# Side chains at a minibinder's interface with a Pseudomonas DUF3077 protein

The target was a DUF3077 domain-containing protein from Pseudomonas.

Target sequence: MVKKLVPDPPVFSLSSRGSTIDCHETQLAHVSDLLRCAGATVYEGGDALNGQQRDLIMASMHLISQAQGVIDQMLDRMSQSTR

Starting binder sequence: NSNKKALKIILSIQKIVLYALFILIFNISLSIEKLEKFYNDLKKDRDLFYKFFKDDSSEEVKRIKDGYDFLLDEIDKKIKKLQ

Structure prediction before any mutation:
Amino acid sequence: MVKKLVPDPPVFSLSSRGSTIDCHETQLAHVSDLLRCAGATVYEGGDALNGQQRDLIMASMHLISQAQGVIDQMLDRMSQSTR
Amino acid sequence: NSNKKALKIILSIQKIVLYALFILIFNISLSIEKLEKFYNDLKKDRDLFYKFFKDDSSEEVKRIKDGYDFLLDEIDKKIKKLQ
Repeated sequence: MVKKLVPDPPVFSLSSRGSTIDCHETQLAHVSDLLRCAGATVYEGGDALNGQQRDLIMASMHLISQAQGVIDQMLDRMSQSTR
Repeated sequence: NSNKKALKIILSIQKIVLYALFILIFNISLSIEKLEKFYNDLKKDRDLFYKFFKDDSSEEVKRIKDGYDFLLDEIDKKIKKLQ
């Protein structure tokens, strides 16, 4: 089975795949976990990075932090909506 | 060796960043202020990536470069629609 490198965005409709909406929250939770893993990877491997590599990684960690904040806030909203 | 391991760490982090931003931009409605912040931060990250990998012709690096350019264009389009 061939999978796409980037998942398709969920479609809000009465499609035959009703789990698409549930997959949206699961997809965002998975991305949040990936972002946490990325941070841990930098922490464990960061000592091997030189100045230029560190500059690139620090810019990326800033993006990770911003993205994680937005995604986690959305996950919180989704959790409140499903109560 | 350690240099090759560091390179793999960098490429993995950049892929995660681009994947997370792709999911975020297409699944979460953001204010124009937040979109502009992501645009500026992502552009800075891209410029560092291009600088670090300026002489790299591998397909993996090319796909990451293309990913940066695609996302910046999409964010710019969203900003322009809100203006």

All structures and binding effects described here were computed, and only experiments could confirm them.

## Around the target's Leu63 and Val70

The first design changed the binder's leucine 21 to glutamate and leucine 42 to methionine. Leu21 had grazed target Leu63 and Ala67, while Leu42 had rested against Leu63. It came out far behind the starting baseline in the prediction, with no reliable binding arrangement. A charge beside nonpolar residues may have been costly, though methionine could also have contributed.

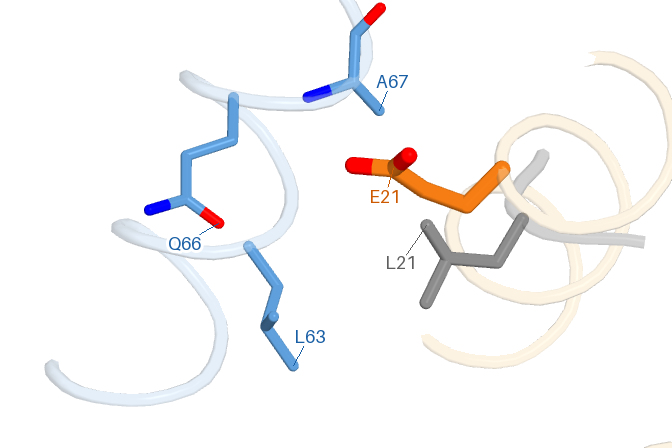
Leucine 21 to glutamate near target Leu63, Gln66 and Ala67, with the old side chain gray, the new one orange and target residues blue. Throughout, dashed lines are the polar contacts of just the one model drawn; the text counts only contacts that most of the models share.

The next design combined isoleucine 23 to lysine, leucine 30 to glutamine, aspartate 41 to glycine and leucine 42 to phenylalanine. On the target, Ile23 had touched Gln27 and Val31, Leu30 had brushed Val70, and Leu42 had met Leu63. Asp41 had contacted both His62 and Leu63, hydrogen-bonding to the histidine. The predicted effect was strongly negative, and the complex could not be modelled reliably. Glycine was one plausible cause, since it cannot make that side-chain bond and tends to destabilize helices.

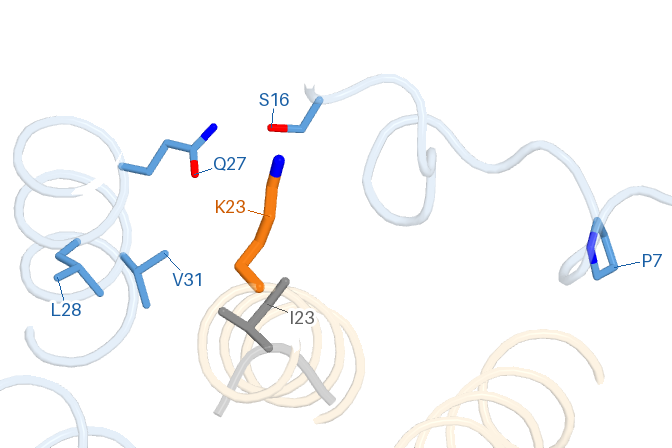
Isoleucine 23 to lysine beside target Gln27, Leu28 and Val31.

Leucine 30 to glutamine was then paired with lysine 34 to arginine. Both original residues had only skimmed target Val70. A large predicted loss followed, leaving the binder's placement uncertain. Such faint contacts did not explain the result.

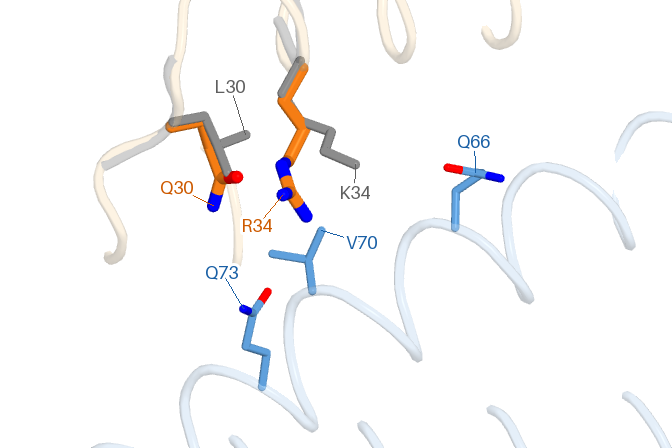
Leucine 30 to glutamine and lysine 34 to arginine, overlaid on the baseline pose near target Gln66, Val70 and Gln73.

Another design made the substitutions leucine 24 to phenylalanine, phenylalanine 26 to leucine, phenylalanine 52 to tyrosine and arginine 63 to leucine. Leu24 had nestled against target Ala67, Val70 and Ile71, and Phe52 against Gln52, Gln53 and Leu56. The binder's Phe26 and Arg63 had no lasting target contact. This was expected to be a much weaker binder, and no dependable complex emerged. A ring at position 24 may have been too bulky, although its effect was not isolated.

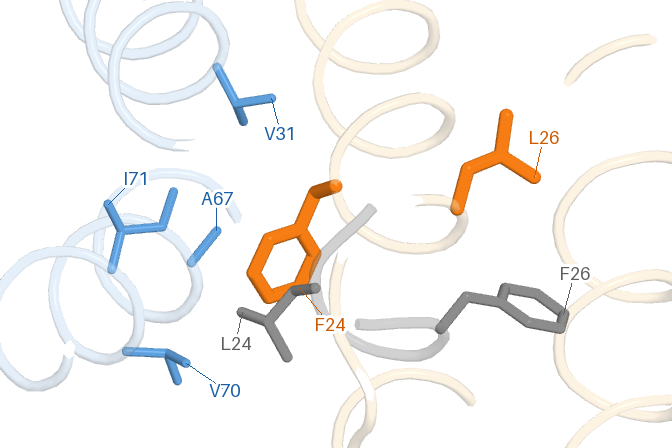
Leucine 24 to phenylalanine and phenylalanine 26 to leucine, with target Val31, Ala67, Val70 and Ile71.

## The first helix and the contact with target His62

Valine 17 to leucine was tried with isoleucine 23 to lysine. Val17 had sat against target Ser60, Leu63 and Ile64, and Ile23 against Gln27 and Val31. The pair was predicted to strengthen binding and became the new baseline. Leu17 kept the same neighbors, perhaps filling the space more fully, while Lys23 hydrogen-bonded to target Gln27 and still touched Val31. The binder's Phe38 also reached target Leu63, and its Asp45 gained a hydrogen bond to the backbone of target Ser60. Either substitution could have been responsible, but Lys23 was evidently tolerable here despite its part in an earlier loss.

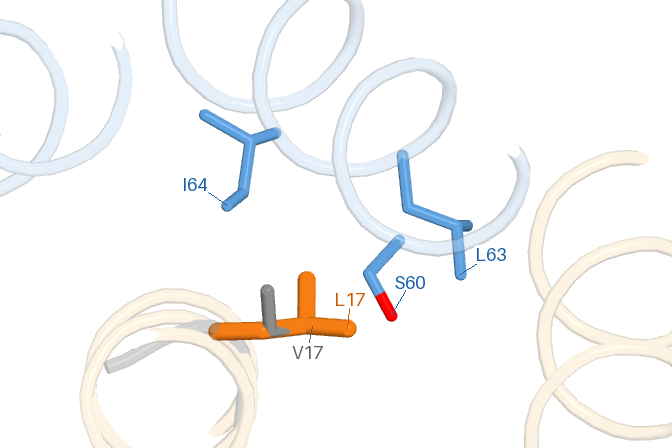
Valine 17 to leucine among target Ser60, Leu63 and Ile64.

On this baseline, alanine 6 to leucine accompanied aspartate 41 to serine. Ala6 had lightly touched target Ala48, Leu49 and Gln53, and Asp41 had bonded to His62 and leaned on Leu63. The design fell far behind in the prediction and had no well-defined position on the target. Serine may have been too short to reach the histidine, or leucine too large for alanine's space.

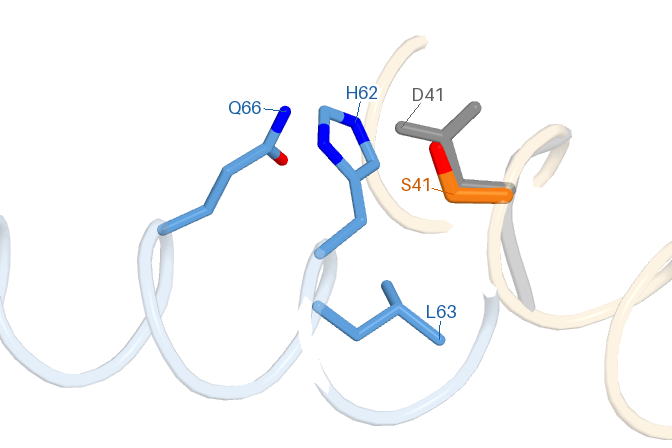
Aspartate 41 to serine, overlaid on the baseline pose beside target His62, Leu63 and Gln66.

Next came isoleucine 9 to methionine and aspartate 73 to lysine. Ile9 had lain against target Thr41 and Gly45, whereas Asp73, in the third helix, had no stable target contact. The result was a predicted gain, and both substitutions were carried forward. Met9 kept those contacts and extended to target Leu49, while the binder's Asn3 formed a hydrogen bond with target Gln53. Methionine's longer, flexible chain offered a likely explanation, though Lys73 might have helped indirectly while remaining off the interface.

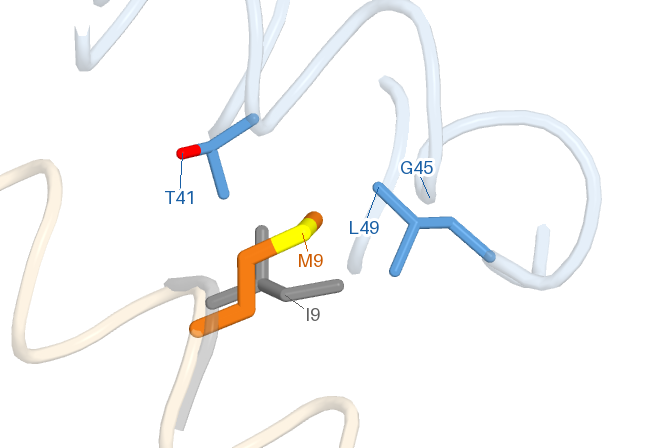
Isoleucine 9 to methionine beside target Thr41, Gly45 and Leu49.

## The binder's loop, second helix and nearby positions

The following design changed asparagine 27 to aspartate and phenylalanine 38 to leucine. Asn27 had hydrogen-bonded to target His24, and Phe38 had spread across Leu63, Gln66, Ala67 and Val70. The predicted effect was negative. Asp27 still touched target His24 but without the bond, and Leu38 only grazed Leu63. The smaller side chain probably could not cover the same patch, although the lost bond may also have mattered.

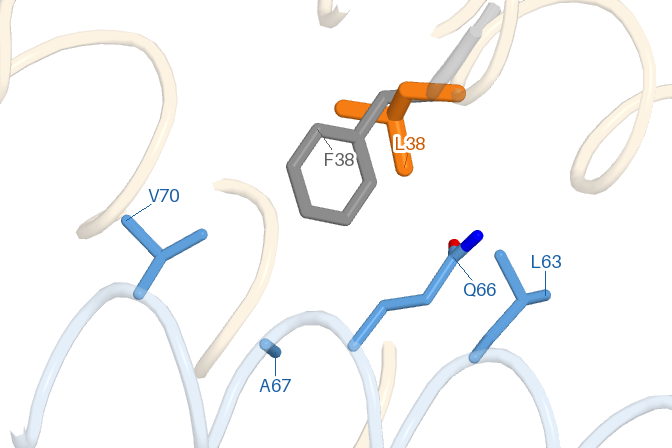
Phenylalanine 38 to leucine facing target Leu63, Gln66, Ala67 and Val70.

Isoleucine 10 to valine, leucine 30 to phenylalanine, lysine 34 to glycine and leucine 42 to arginine were introduced together. Ile10 had contacted target Gln53 and Ile57, Leu30 and Lys34 had brushed Val70, and Leu42 had met Leu63. The combination was predicted to weaken binding greatly and gave no trustworthy structure of the complex. Every design altering Leu42 had now fared badly, suggesting that leucine suited this spot, but each had carried other substitutions.

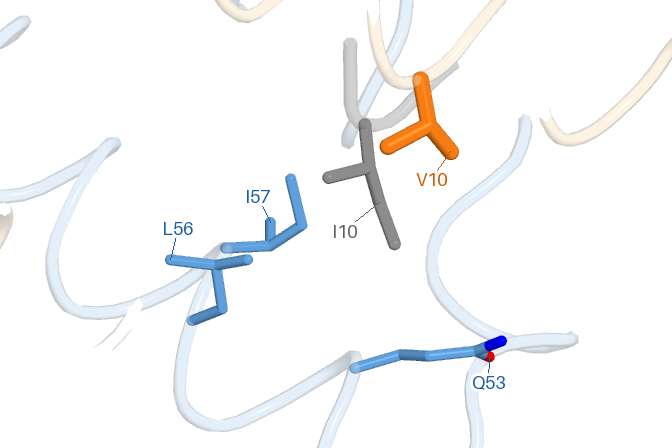
Isoleucine 10 to valine, overlaid on the baseline pose near target Gln53, Leu56 and Ile57.

A further design comprised lysine 23 to isoleucine, isoleucine 28 to proline, aspartate 41 to threonine and phenylalanine 70 to tyrosine. Lys23 had touched target Val31, and Ile28, in the loop, had contacted Leu28, Val70, Ile71 and Met74. In this baseline, Asp41 had hydrogen-bonded to target His62 and Gln66 and touched Leu63, while Phe70 had no regular partner. The predicted loss was large. Pro28 lost steady contact, Thr41 kept target Gln66 and Leu63 but not His62, and Asp45 lost its backbone bond to target Ser60. Ile23 and Tyr70 met target Phe12 and Pro7, respectively. These and other new contacts apparently did not make up for the lost ones.

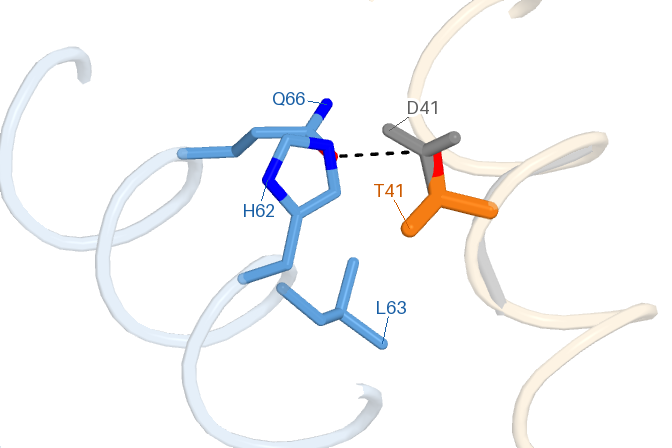
Aspartate 41 to threonine near target His62, Leu63 and Gln66, with the earlier binder overlaid on the new pose.

Leucine 24 to tyrosine was then combined with phenylalanine 38 to leucine. Both original residues had lain against target Ala67 and Val70, with Leu24 also reaching Ile71 and Phe38 reaching Leu63 and Gln66. The design was expected to be a far weaker binder, and its placement was unresolved. Leu38 had previously been part of a milder loss, so the tyrosine may have added crowding, as suspected for phenylalanine at position 24.

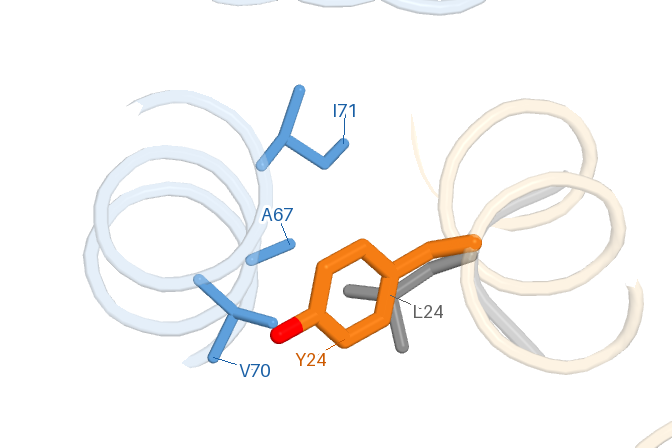
Leucine 24 to tyrosine, overlaid on the baseline pose beside target Ala67, Val70 and Ile71.

Another design paired lysine 37 to histidine with phenylalanine 38 to asparagine. Lys37 had only skirted target His62 and Gln66, while Phe38 had covered the patch from Leu63 to Val70. This came out far behind in the prediction, without a convincing bound arrangement. Replacing a broad ring with a small polar group over a mostly nonpolar surface seemed the likelier cause.

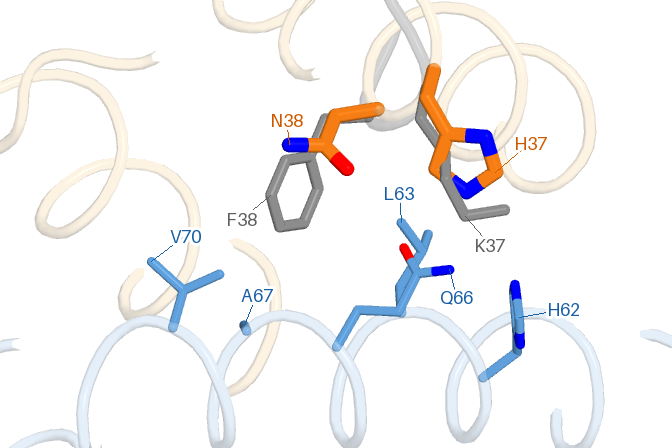
Lysine 37 to histidine and phenylalanine 38 to asparagine, overlaid on the baseline pose near target His62, Leu63, Gln66, Ala67 and Val70.

## Around the target's Ile57 and Ser60

Leucine 17 to glutamate was tested alongside isoleucine 28 to tryptophan. Leu17 had rested on target Ser60, Leu63 and Ile64, and Ile28 on Leu28, Val70, Ile71 and Met74. The predicted effect was sharply negative, and no reliable complex was obtained. Burying a charge at position 17 or forcing a large ring into position 28 could each have accounted for it.

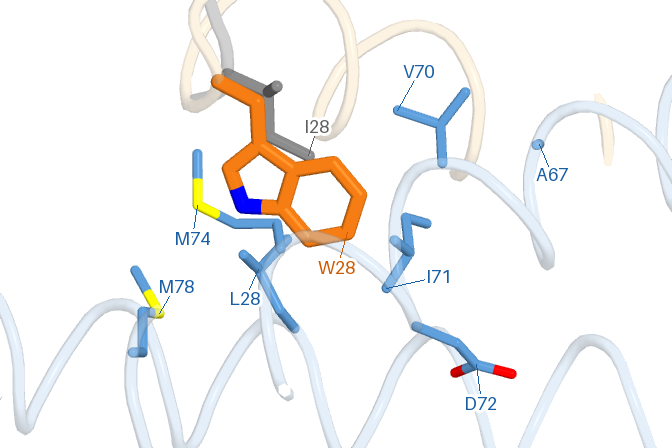
Isoleucine 28 to tryptophan, overlaid on the baseline pose near target Leu28, Val70, Ile71 and Met74.

The next substitutions were isoleucine 10 to valine and leucine 17 to isoleucine. Ile10 had touched target Gln53 and Ile57, and Leu17 had met Ser60, Leu63 and Ile64. They brought a large predicted loss and left the binding geometry uncertain. Both preserved nonpolar character, so shape probably mattered: valine is shorter than isoleucine, and isoleucine branches closer to the backbone than leucine. Since the similarly branched valine had been tolerated at position 17 in the starting design, shortening Ile10 remained a serious suspect.

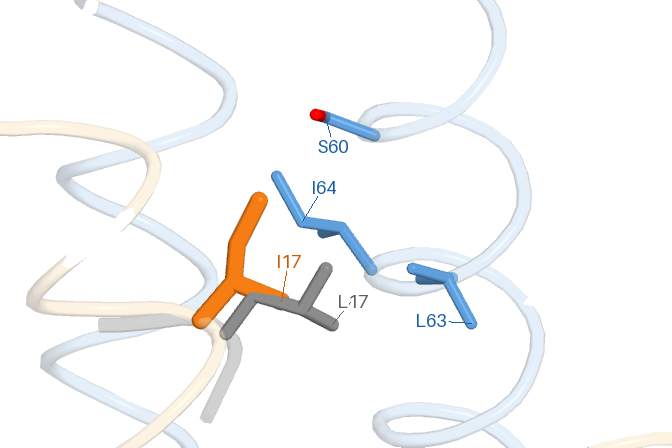
Leucine 17 to isoleucine among target Ser60, Leu63 and Ile64.

Isoleucine 28 to alanine went into a design with aspartate 45 to leucine. Ile28 had contacted target Leu28, Val70, Ile71 and Met74. Asp45 had touched target Ala59, Ser60 and Leu63, with hydrogen bonds to Ser60 that included its backbone. This was expected to be a weaker binder than the baseline. Ala28 retained only target Met74, and Leu45 kept its neighbors but could not form those bonds. Either loss might have outweighed a new contact between the binder's Ile10 and target Leu56.

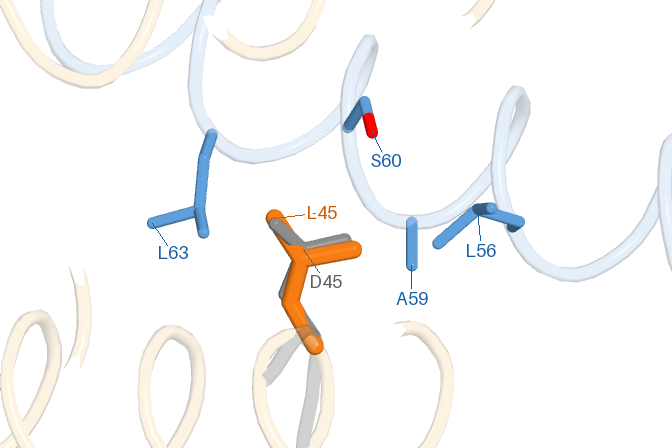
Aspartate 45 to leucine near target Ala59, Ser60 and Leu63, with the earlier binder overlaid on the new pose.

Serine 2 to asparagine, isoleucine 13 to valine, lysine 37 to asparagine and phenylalanine 52 to valine were then made together. Ser2 had no persistent target contact, and Lys37 had merely brushed target His62 and Gln66. Ile13 had contacted target Ala38, Thr41, Val42 and Ile57, and Phe52 had met Gln52 and Gln53. The design came out ahead in the prediction and replaced the baseline. Val13 gave up target Ala38, Val52 added Leu56, and neither asparagine held a steady contact. The binder's Ile10, Ile16 and Leu48 gained target Leu49, Leu35 and Asp55, respectively, while Asp45 lost Ala59. Smaller side chains may have let the helices settle closer, though no substitution could be credited alone.

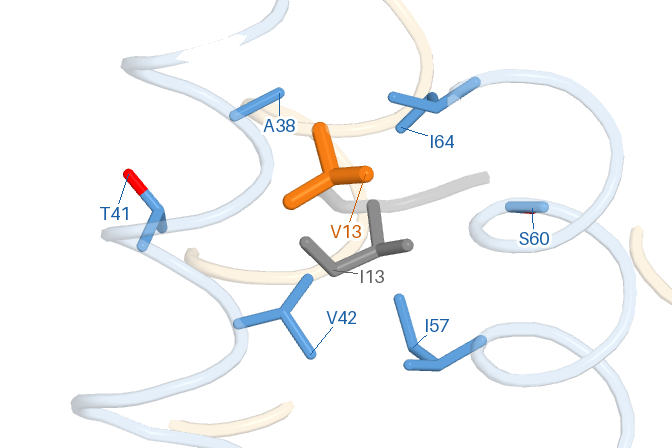
Isoleucine 13 to valine among target Ala38, Thr41, Val42 and Ile57.

## The whole interface

That design was the best overall, with a confidently modelled interface and a large predicted gain over the start. Its substitutions had introduced Asn2, Met9, Val13, Leu17, Lys23, Asn37, Val52 and Lys73.

Final binder sequence: NNNKKALKMILSVQKILLYALFKLIFNISLSIEKLENFYNDLKKDRDLFYKVFKDDSSEEVKRIKDGYDFLLKEIDKKIKKLQ

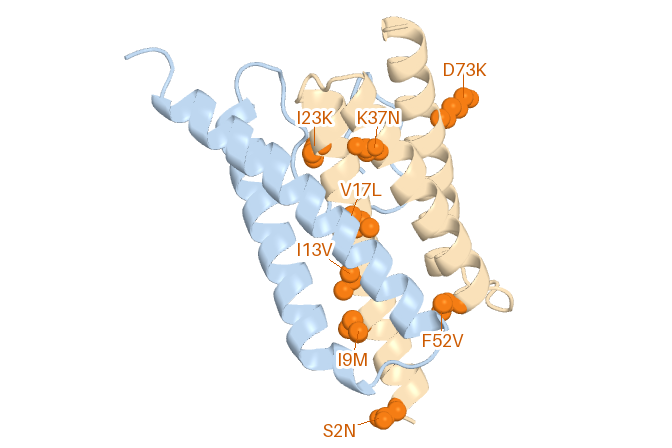
The final complex, with the target pale blue, the binder pale orange and side chains that differ from the start as orange spheres.

Because substitutions always came in groups, preferences at single positions remained inferences. The predictions favored a nonpolar stripe along the binder's first helix: Met9 reaching target Leu49, Ile10 and Val13 against Ile57, Ile16 against Leu34 and Leu35, Leu17 against Leu63 and Ile64, and Leu24 against Ala67, Val70 and Ile71. They also favored a medium-sized nonpolar residue at 28, a broad aromatic ring at 38 and leucine at 42, with room for a smaller valine at 52.

Among the binder's polar residues, the predictions favored Asp41 bonding to target His62, Asp45 to Ser60, and Lys23 within reach of Gln27. They argued against negative charges at 17 or 21, aromatic rings at 24 or 28, and shrinking the side chains at 10, 28, 38 or 41.